Tuning an antibody against tick salivary cystatin-L

Salivary cystatin-L is a protease inhibitor from the tick Ixodes scapularis. The site in question spans its N-terminal segment, two loops and the neighboring strands, and the binder is an antibody Fv.

Target: TGVFGGYSERANHQANPEFLNLAHYATSTWSAQQPGKTHFDTVAEVVKVETQVVAGTNYRLTLKVAESTCELTSTYNKDTCLPKADAAHRTCTTVVFENLQGDKSVSPFECEAA

Starting design: VH: EVQLVQSGAEVKKPGESLKISCKGSGYRFANYFIGWVRQMPGKGLEWMGIIFPKFSDTRYSPSFQGQVTISADKSISTAYLQWSSLKASDTAMYYCARTMAVTRKRVYIDYWGQGTLVTVSS VL: QSVLTQPPSVSGAPGQRVTISCTGSSSNIGGGANVHWYQQLPGTAPKLLIYGNNQRASGVPDRFSGSKSGTSASLAITGLQSEDEADYYCQSLDLSTERLVFGGGTKLTVL

All structures and binding outcomes here are computed, and none is measured. Numbering runs sequentially along each chain. Antibody residues always carry VH or VL, and unprefixed residues are the target's. Each round alters the working design, the best so far, and its swaps are dropped unless stated otherwise.

Round 1 pairs VH I50V with VL E98M. Both original residues touch target F4, and the glutamate also meets G2 and hydrogen-bonds to the V3 and F4 backbone. The modelled interaction gets stronger, and both swaps are kept. The new residues still touch F4. The glutamate's bonds disappear, but VH R59 bonds to the V3 backbone and VH T99 reaches F4, which may compensate.

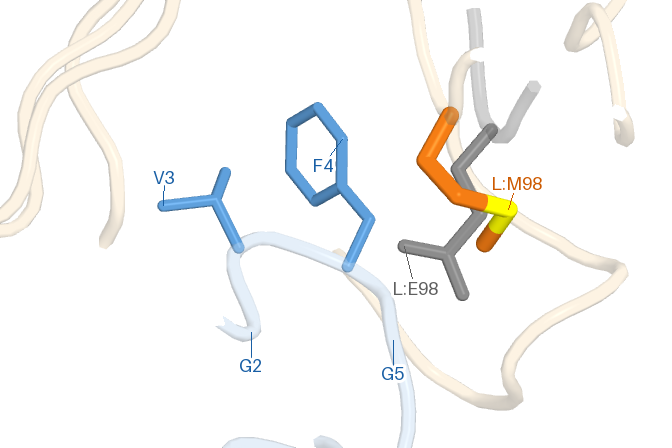
VL E98M beside target G2 to G5, with the old side chain gray, the new one orange and target residues blue. Only one of the repeated predictions is pictured each time, with dashes for its possible hydrogen bonds; the discussion ignores those that don't recur across predictions.

Round 2 tries VL L93F and VL M98D, where the leucine grazes F4 and the methionine rests against it. The pair is predicted to be neutral. Phenylalanine gains contact with F4 while aspartate hardly reaches it, plausibly an even trade.

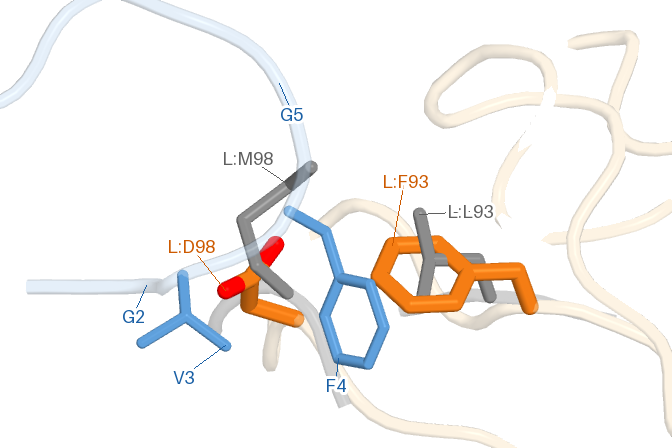
VL M98D and VL L93F near target G2 to G5.

In round 3, VH D57Y replaces the salt-bridge partner of R10, and VH T99Y a neighbor of F4. The result is a large predicted loss. The tyrosines touch V3 and F4 respectively, but the salt bridge is gone. Lost charge pairing, crowding near F4 or both could be responsible.

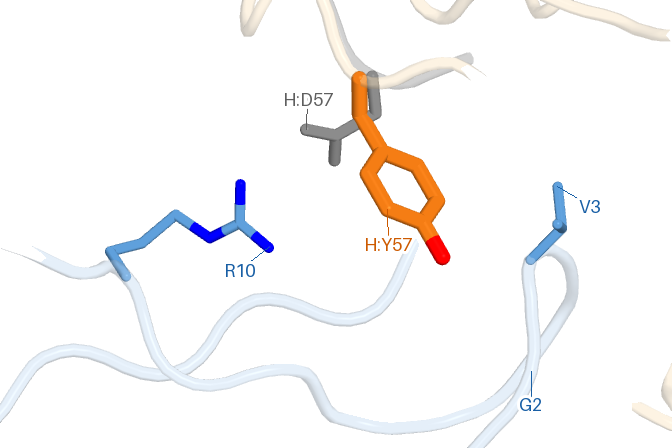
VH D57Y with target G2, V3 and R10.

Round 4 combines VH V50I, against F4, with VH V102A, which skims V54 and A55. This is computed to be unfavorable. Both positions keep their contacts, and although VH T99 leaves F4, others form elsewhere, so the cause is unclear.

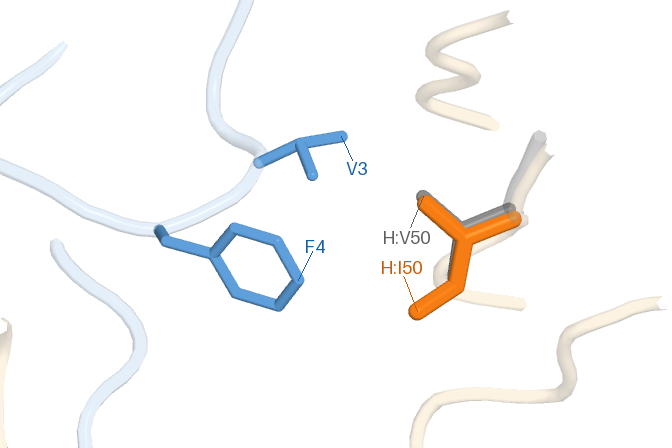
VH V50I beside target V3 and F4.

Round 5 makes VH F52L, at a contact with V53, and VH D57K, at the bridge to R10. The modelled interaction gets far weaker. No reliable bound structure emerges, though a lysine facing the positive R10 would be expected to turn attraction into repulsion.

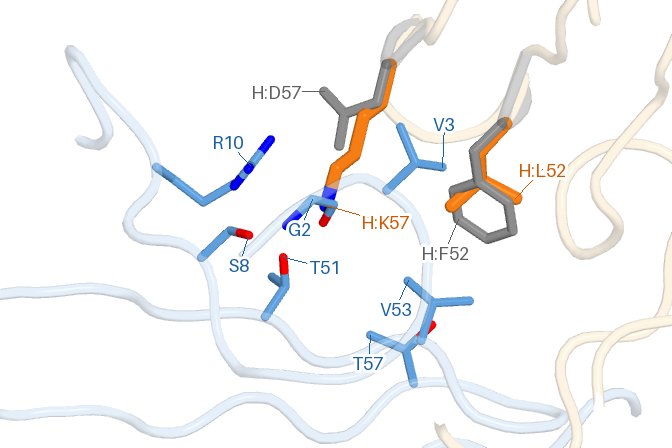
VH D57K and VH F52L with target residues including R10 and V53.

Round 6 enlarges two neighbors of F4 through VH T99I and VH A101V. The alanine also shares a backbone hydrogen bond with A55. The swaps are predicted to be deleterious. These contacts survive, but VH R59 loses its bond to V3, perhaps because the added bulk shifts the target's N-terminus.

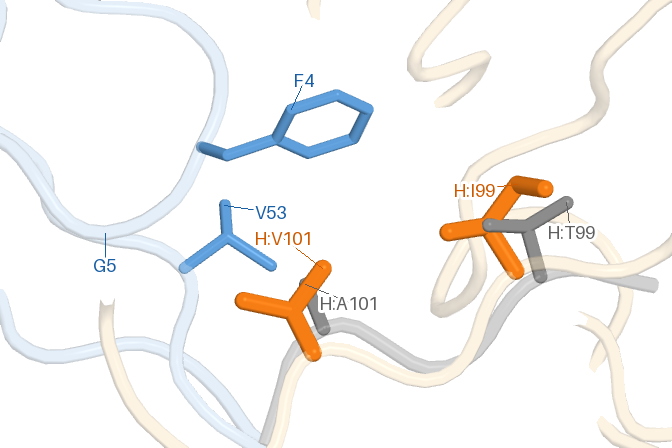
VH A101V and VH T99I near target F4, G5 and V53.

Round 7 changes two other F4 contacts with VH V50I and VL M98D. The computed effect is neutral. Aspartate bonds to the V3 and F4 backbone, possibly offset by the loss of bonds from VH R28 to Q101 and VH R59 to V3.

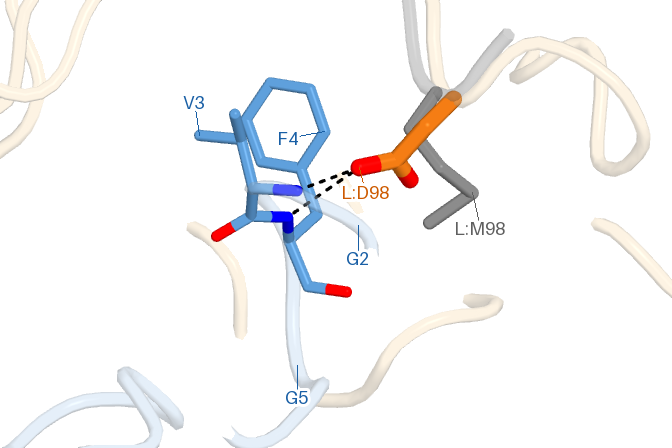
VL M98D beside target G2 to G5.

Round 8 introduces charges through VH F33D and VL M98K. The phenylalanine lies against V3, F4 and V53, and the methionine against F4. A predicted loss follows. Aspartate retains only F4 and lysine makes little contact, suggesting that this nonpolar patch misses its cover.

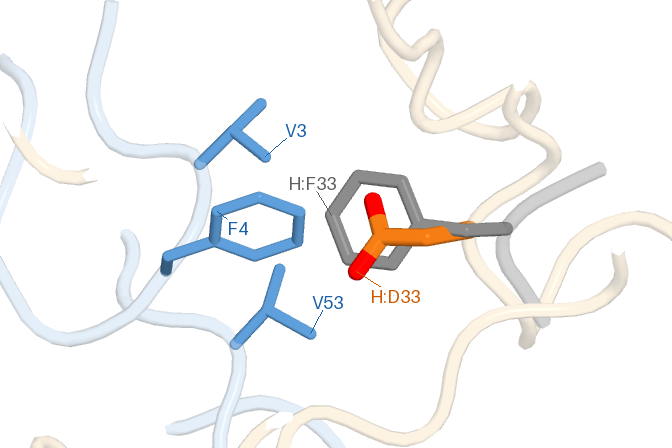
VH F33D with target V3, F4 and V53.

Round 9 brings VH Y32F, next to target L100, and VL L100M, next to F4. Predicted binding holds steady. Each replacement keeps its partner, probably because both still offer a nonpolar surface.

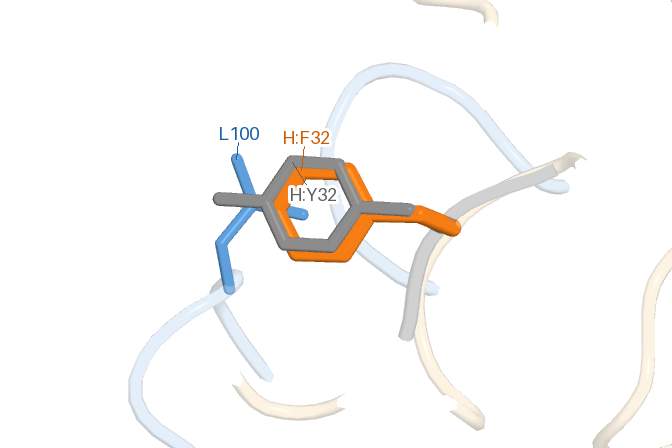
VH Y32F beside target L100.

In round 10, VH N31V replaces a residue bonded to the backbone of target L100, and VH A101L the alanine beside F4 and A55. The modelled interaction probably gets weaker. Leucine adds G5 and V54 as neighbors, but valine cannot make the asparagine's bond and VH F33 loses V3, which may outweigh the additions.

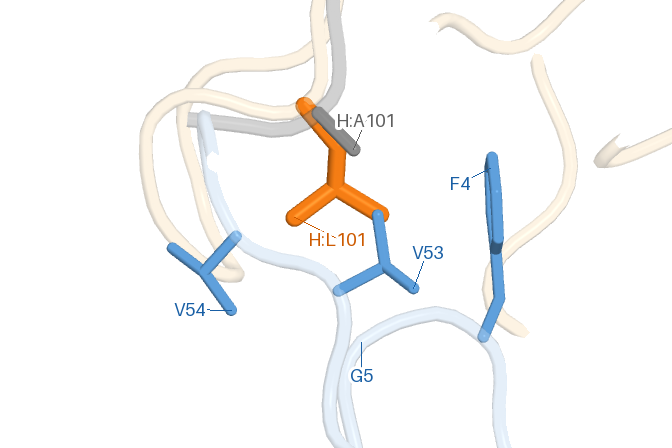
VH A101L among target F4, G5, V53 and V54.

Round 11 tests VH R28Y with VH V50I. The arginine touches Q101 and bonds to its backbone, while the valine touches F4. There is no clear predicted gain or loss. Isoleucine stays on F4, and tyrosine leans on Q101 without the bond, which therefore seems dispensable.

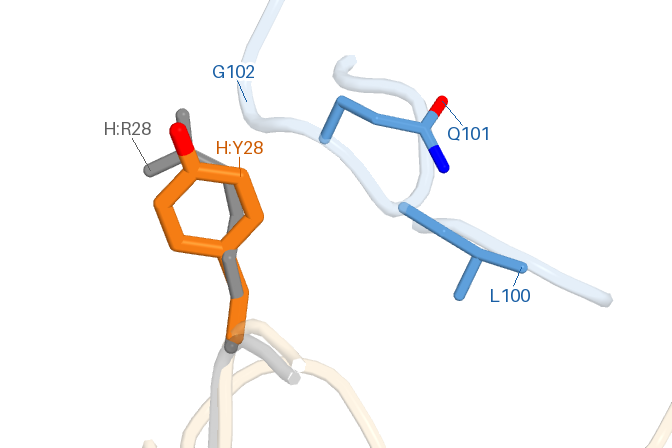
VH R28Y near target L100, Q101 and G102.

Round 12 joins VH V102A, at the fringe of V54 and A55, to VL M98E, against F4. The combination is computed to be neutral. Glutamate recovers its backbone bonds to V3 and F4, but VH R59 gives up its own to V3 and VH T99 leaves F4, so the changes may cancel.

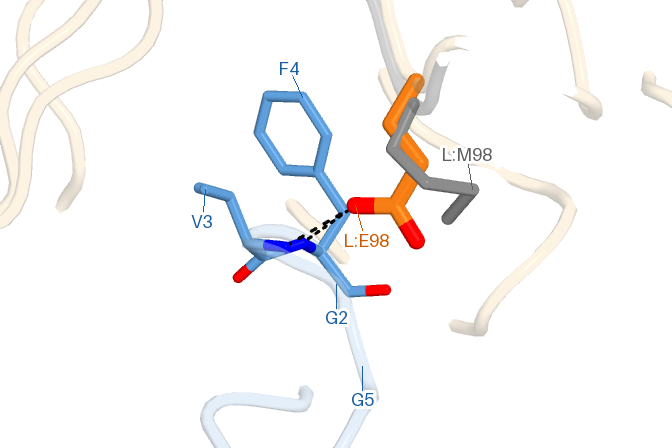
VL M98E beside target G2 to G5.

Round 13 applies VH K54H to a salt bridge with target E98, and VL L100W to an F4 contact. The modelled interaction is about as strong as before. Histidine hydrogen-bonds to E18, perhaps making up for the bridge, and tryptophan remains against F4.

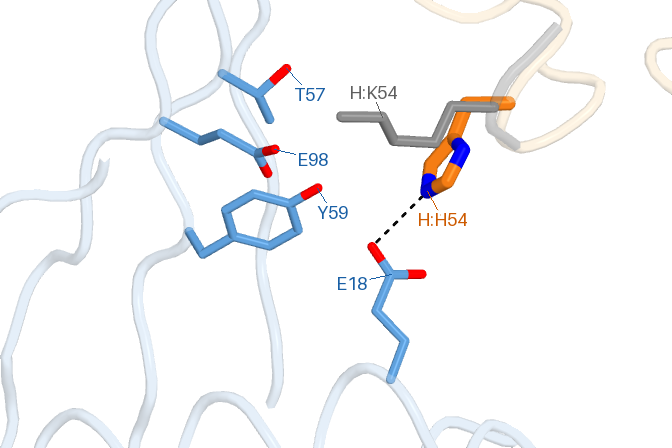
VH K54H with target E18, T57, Y59 and E98.

Round 14 makes VH Y32D and VH R59V. The tyrosine touches target L100, and the arginine touches and bonds to V3. These swaps are predicted to be neutral. Aspartate largely withdraws and valine keeps only nonpolar contact, but new salt bridges from VH R28 to target E98 and VH K54 to E18 may compensate.

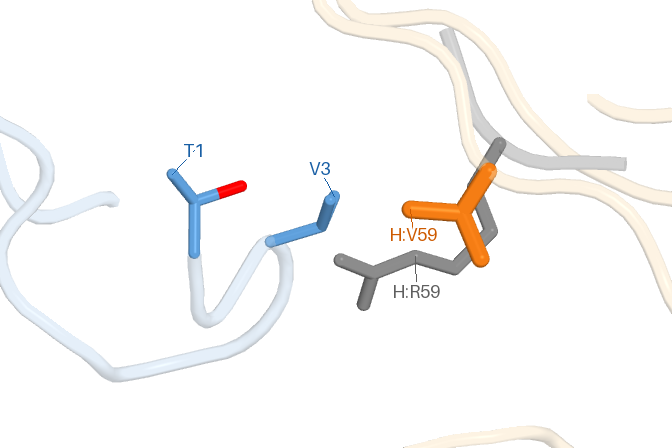
VH R59V near target T1 and V3.

Round 15 combines VH V102A, lightly touching V54 and A55, with VL M98D, against F4. A slight predicted gain puts both into the working design. Aspartate touches G2 and F4 and bonds to the V3 and F4 backbone, while VH M100 reaches target L100. Only a glutamate at VL 98 distinguishes round 12, so the shorter acid appears to fit a little better in this setting.

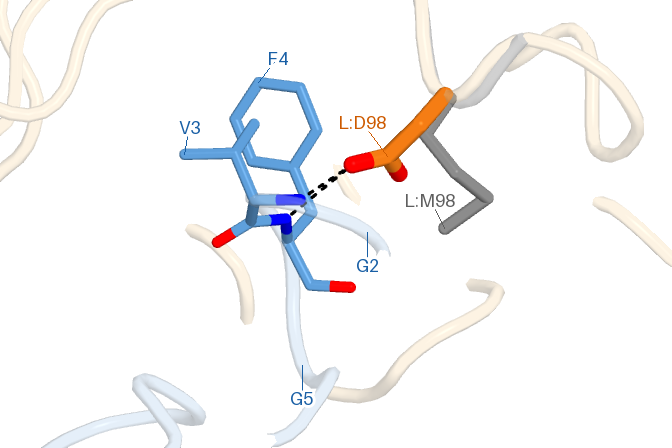
VL M98D alongside target G2 to G5.

Round 16 tries VH S56G, which has no lasting target contact, and VH A101L, beside F4 and A55. The pair is computed to be unfavorable. Leucine adds V53 and V54, while VH R28 loses its bond to Q101. The leucine may be too bulky, or glycine may loosen its loop.

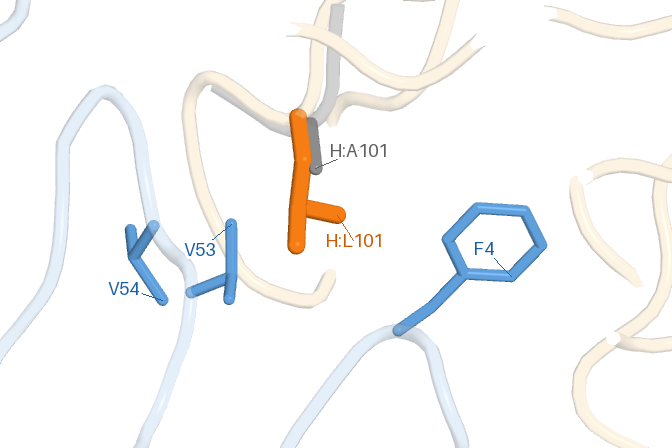
VH A101L with target F4, V53 and V54.

Round 17 makes VH F52N, at the V53 contact, and VH A101V, again beside F4 and A55. The predicted effect is neutral. Asparagine scarcely reaches V53, but valine now does, possibly filling in for the lost ring.

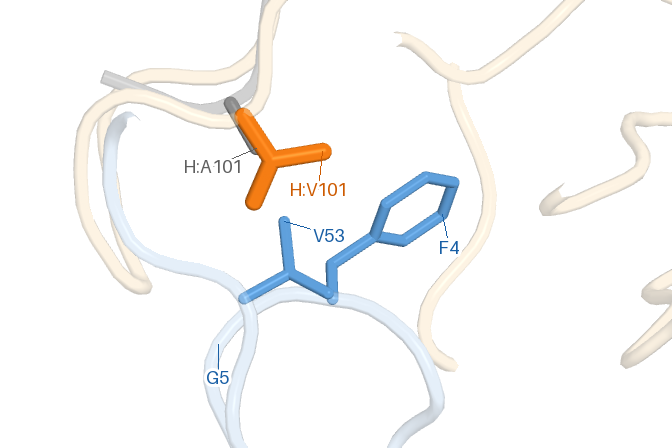
VH A101V near target F4, G5 and V53.

Round 18 pairs VH R28Y, where arginine touches and bonds to Q101, with VH Y32W, against target L100. The modelled interaction gets slightly stronger, and both swaps stay. Tyrosine spans Q101 and G102, tryptophan covers target L100, and VH N31 now bonds to target E98 and the N99 backbone. Together the rings may seat this loop better.

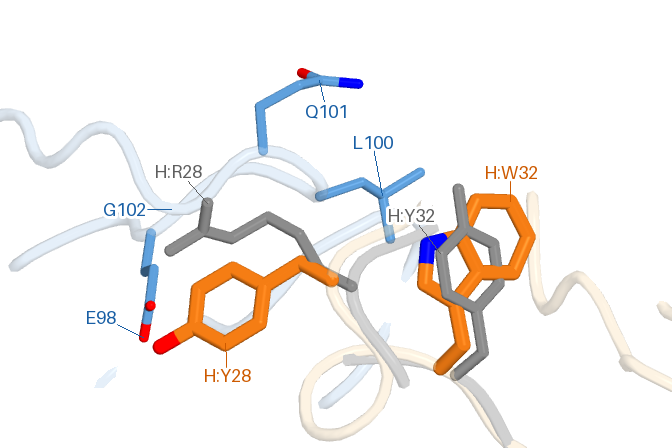
VH R28Y and VH Y32W with target E98, L100, Q101 and G102.

That design is the best overall. It carries VH R28Y, VH Y32W, VH I50V, VH V102A and VL E98D, which together give a large predicted gain over the start and a confidently modelled interface.

Final design: VH: EVQLVQSGAEVKKPGESLKISCKGSGYYFANWFIGWVRQMPGKGLEWMGVIFPKFSDTRYSPSFQGQVTISADKSISTAYLQWSSLKASDTAMYYCARTMAATRKRVYIDYWGQGTLVTVSS VL: QSVLTQPPSVSGAPGQRVTISCTGSSSNIGGGANVHWYQQLPGTAPKLLIYGNNQRASGVPDRFSGSKSGTSASLAITGLQSEDEADYYCQSLDLSTDRLVFGGGTKLTVL

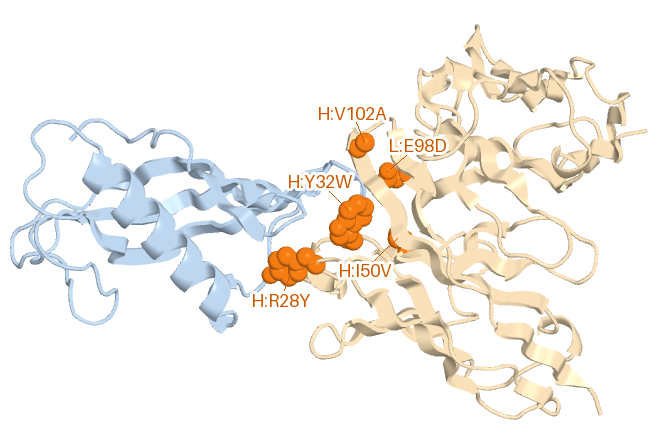
The final complex, with the target pale blue, the binder pale orange and side chains that differ from the start as orange spheres.

The predictions favor a nonpolar pocket around target F4, built from VH F33, VH V50, VH A101, VH V107, VL L93 and VL L100. At its rim, aspartate at VL 98 holds the target's backbone, though methionine also serves. VH 99 and VH 101 are safest small, since no pair that enlarges either gives a predicted gain.

Along the strands, the favored design keeps an acid at VH 57 facing R10, with aromatic VH F52 on V53 and VH F55 across R10, F19, T51, T57 and Y59. VH K54 pairs with target E98 but appears replaceable. At the loop around target L100, the predictions lean toward aromatics at VH 28 and VH 32 flanking a hydrogen-bonding VH N31. Because the swaps come in pairs, individual blame is uncertain, but the changes to avoid appear to be removing the acid at VH 57, trading the VH 33 ring for a charge, and adding bulk at VH 99 or a leucine at VH 101.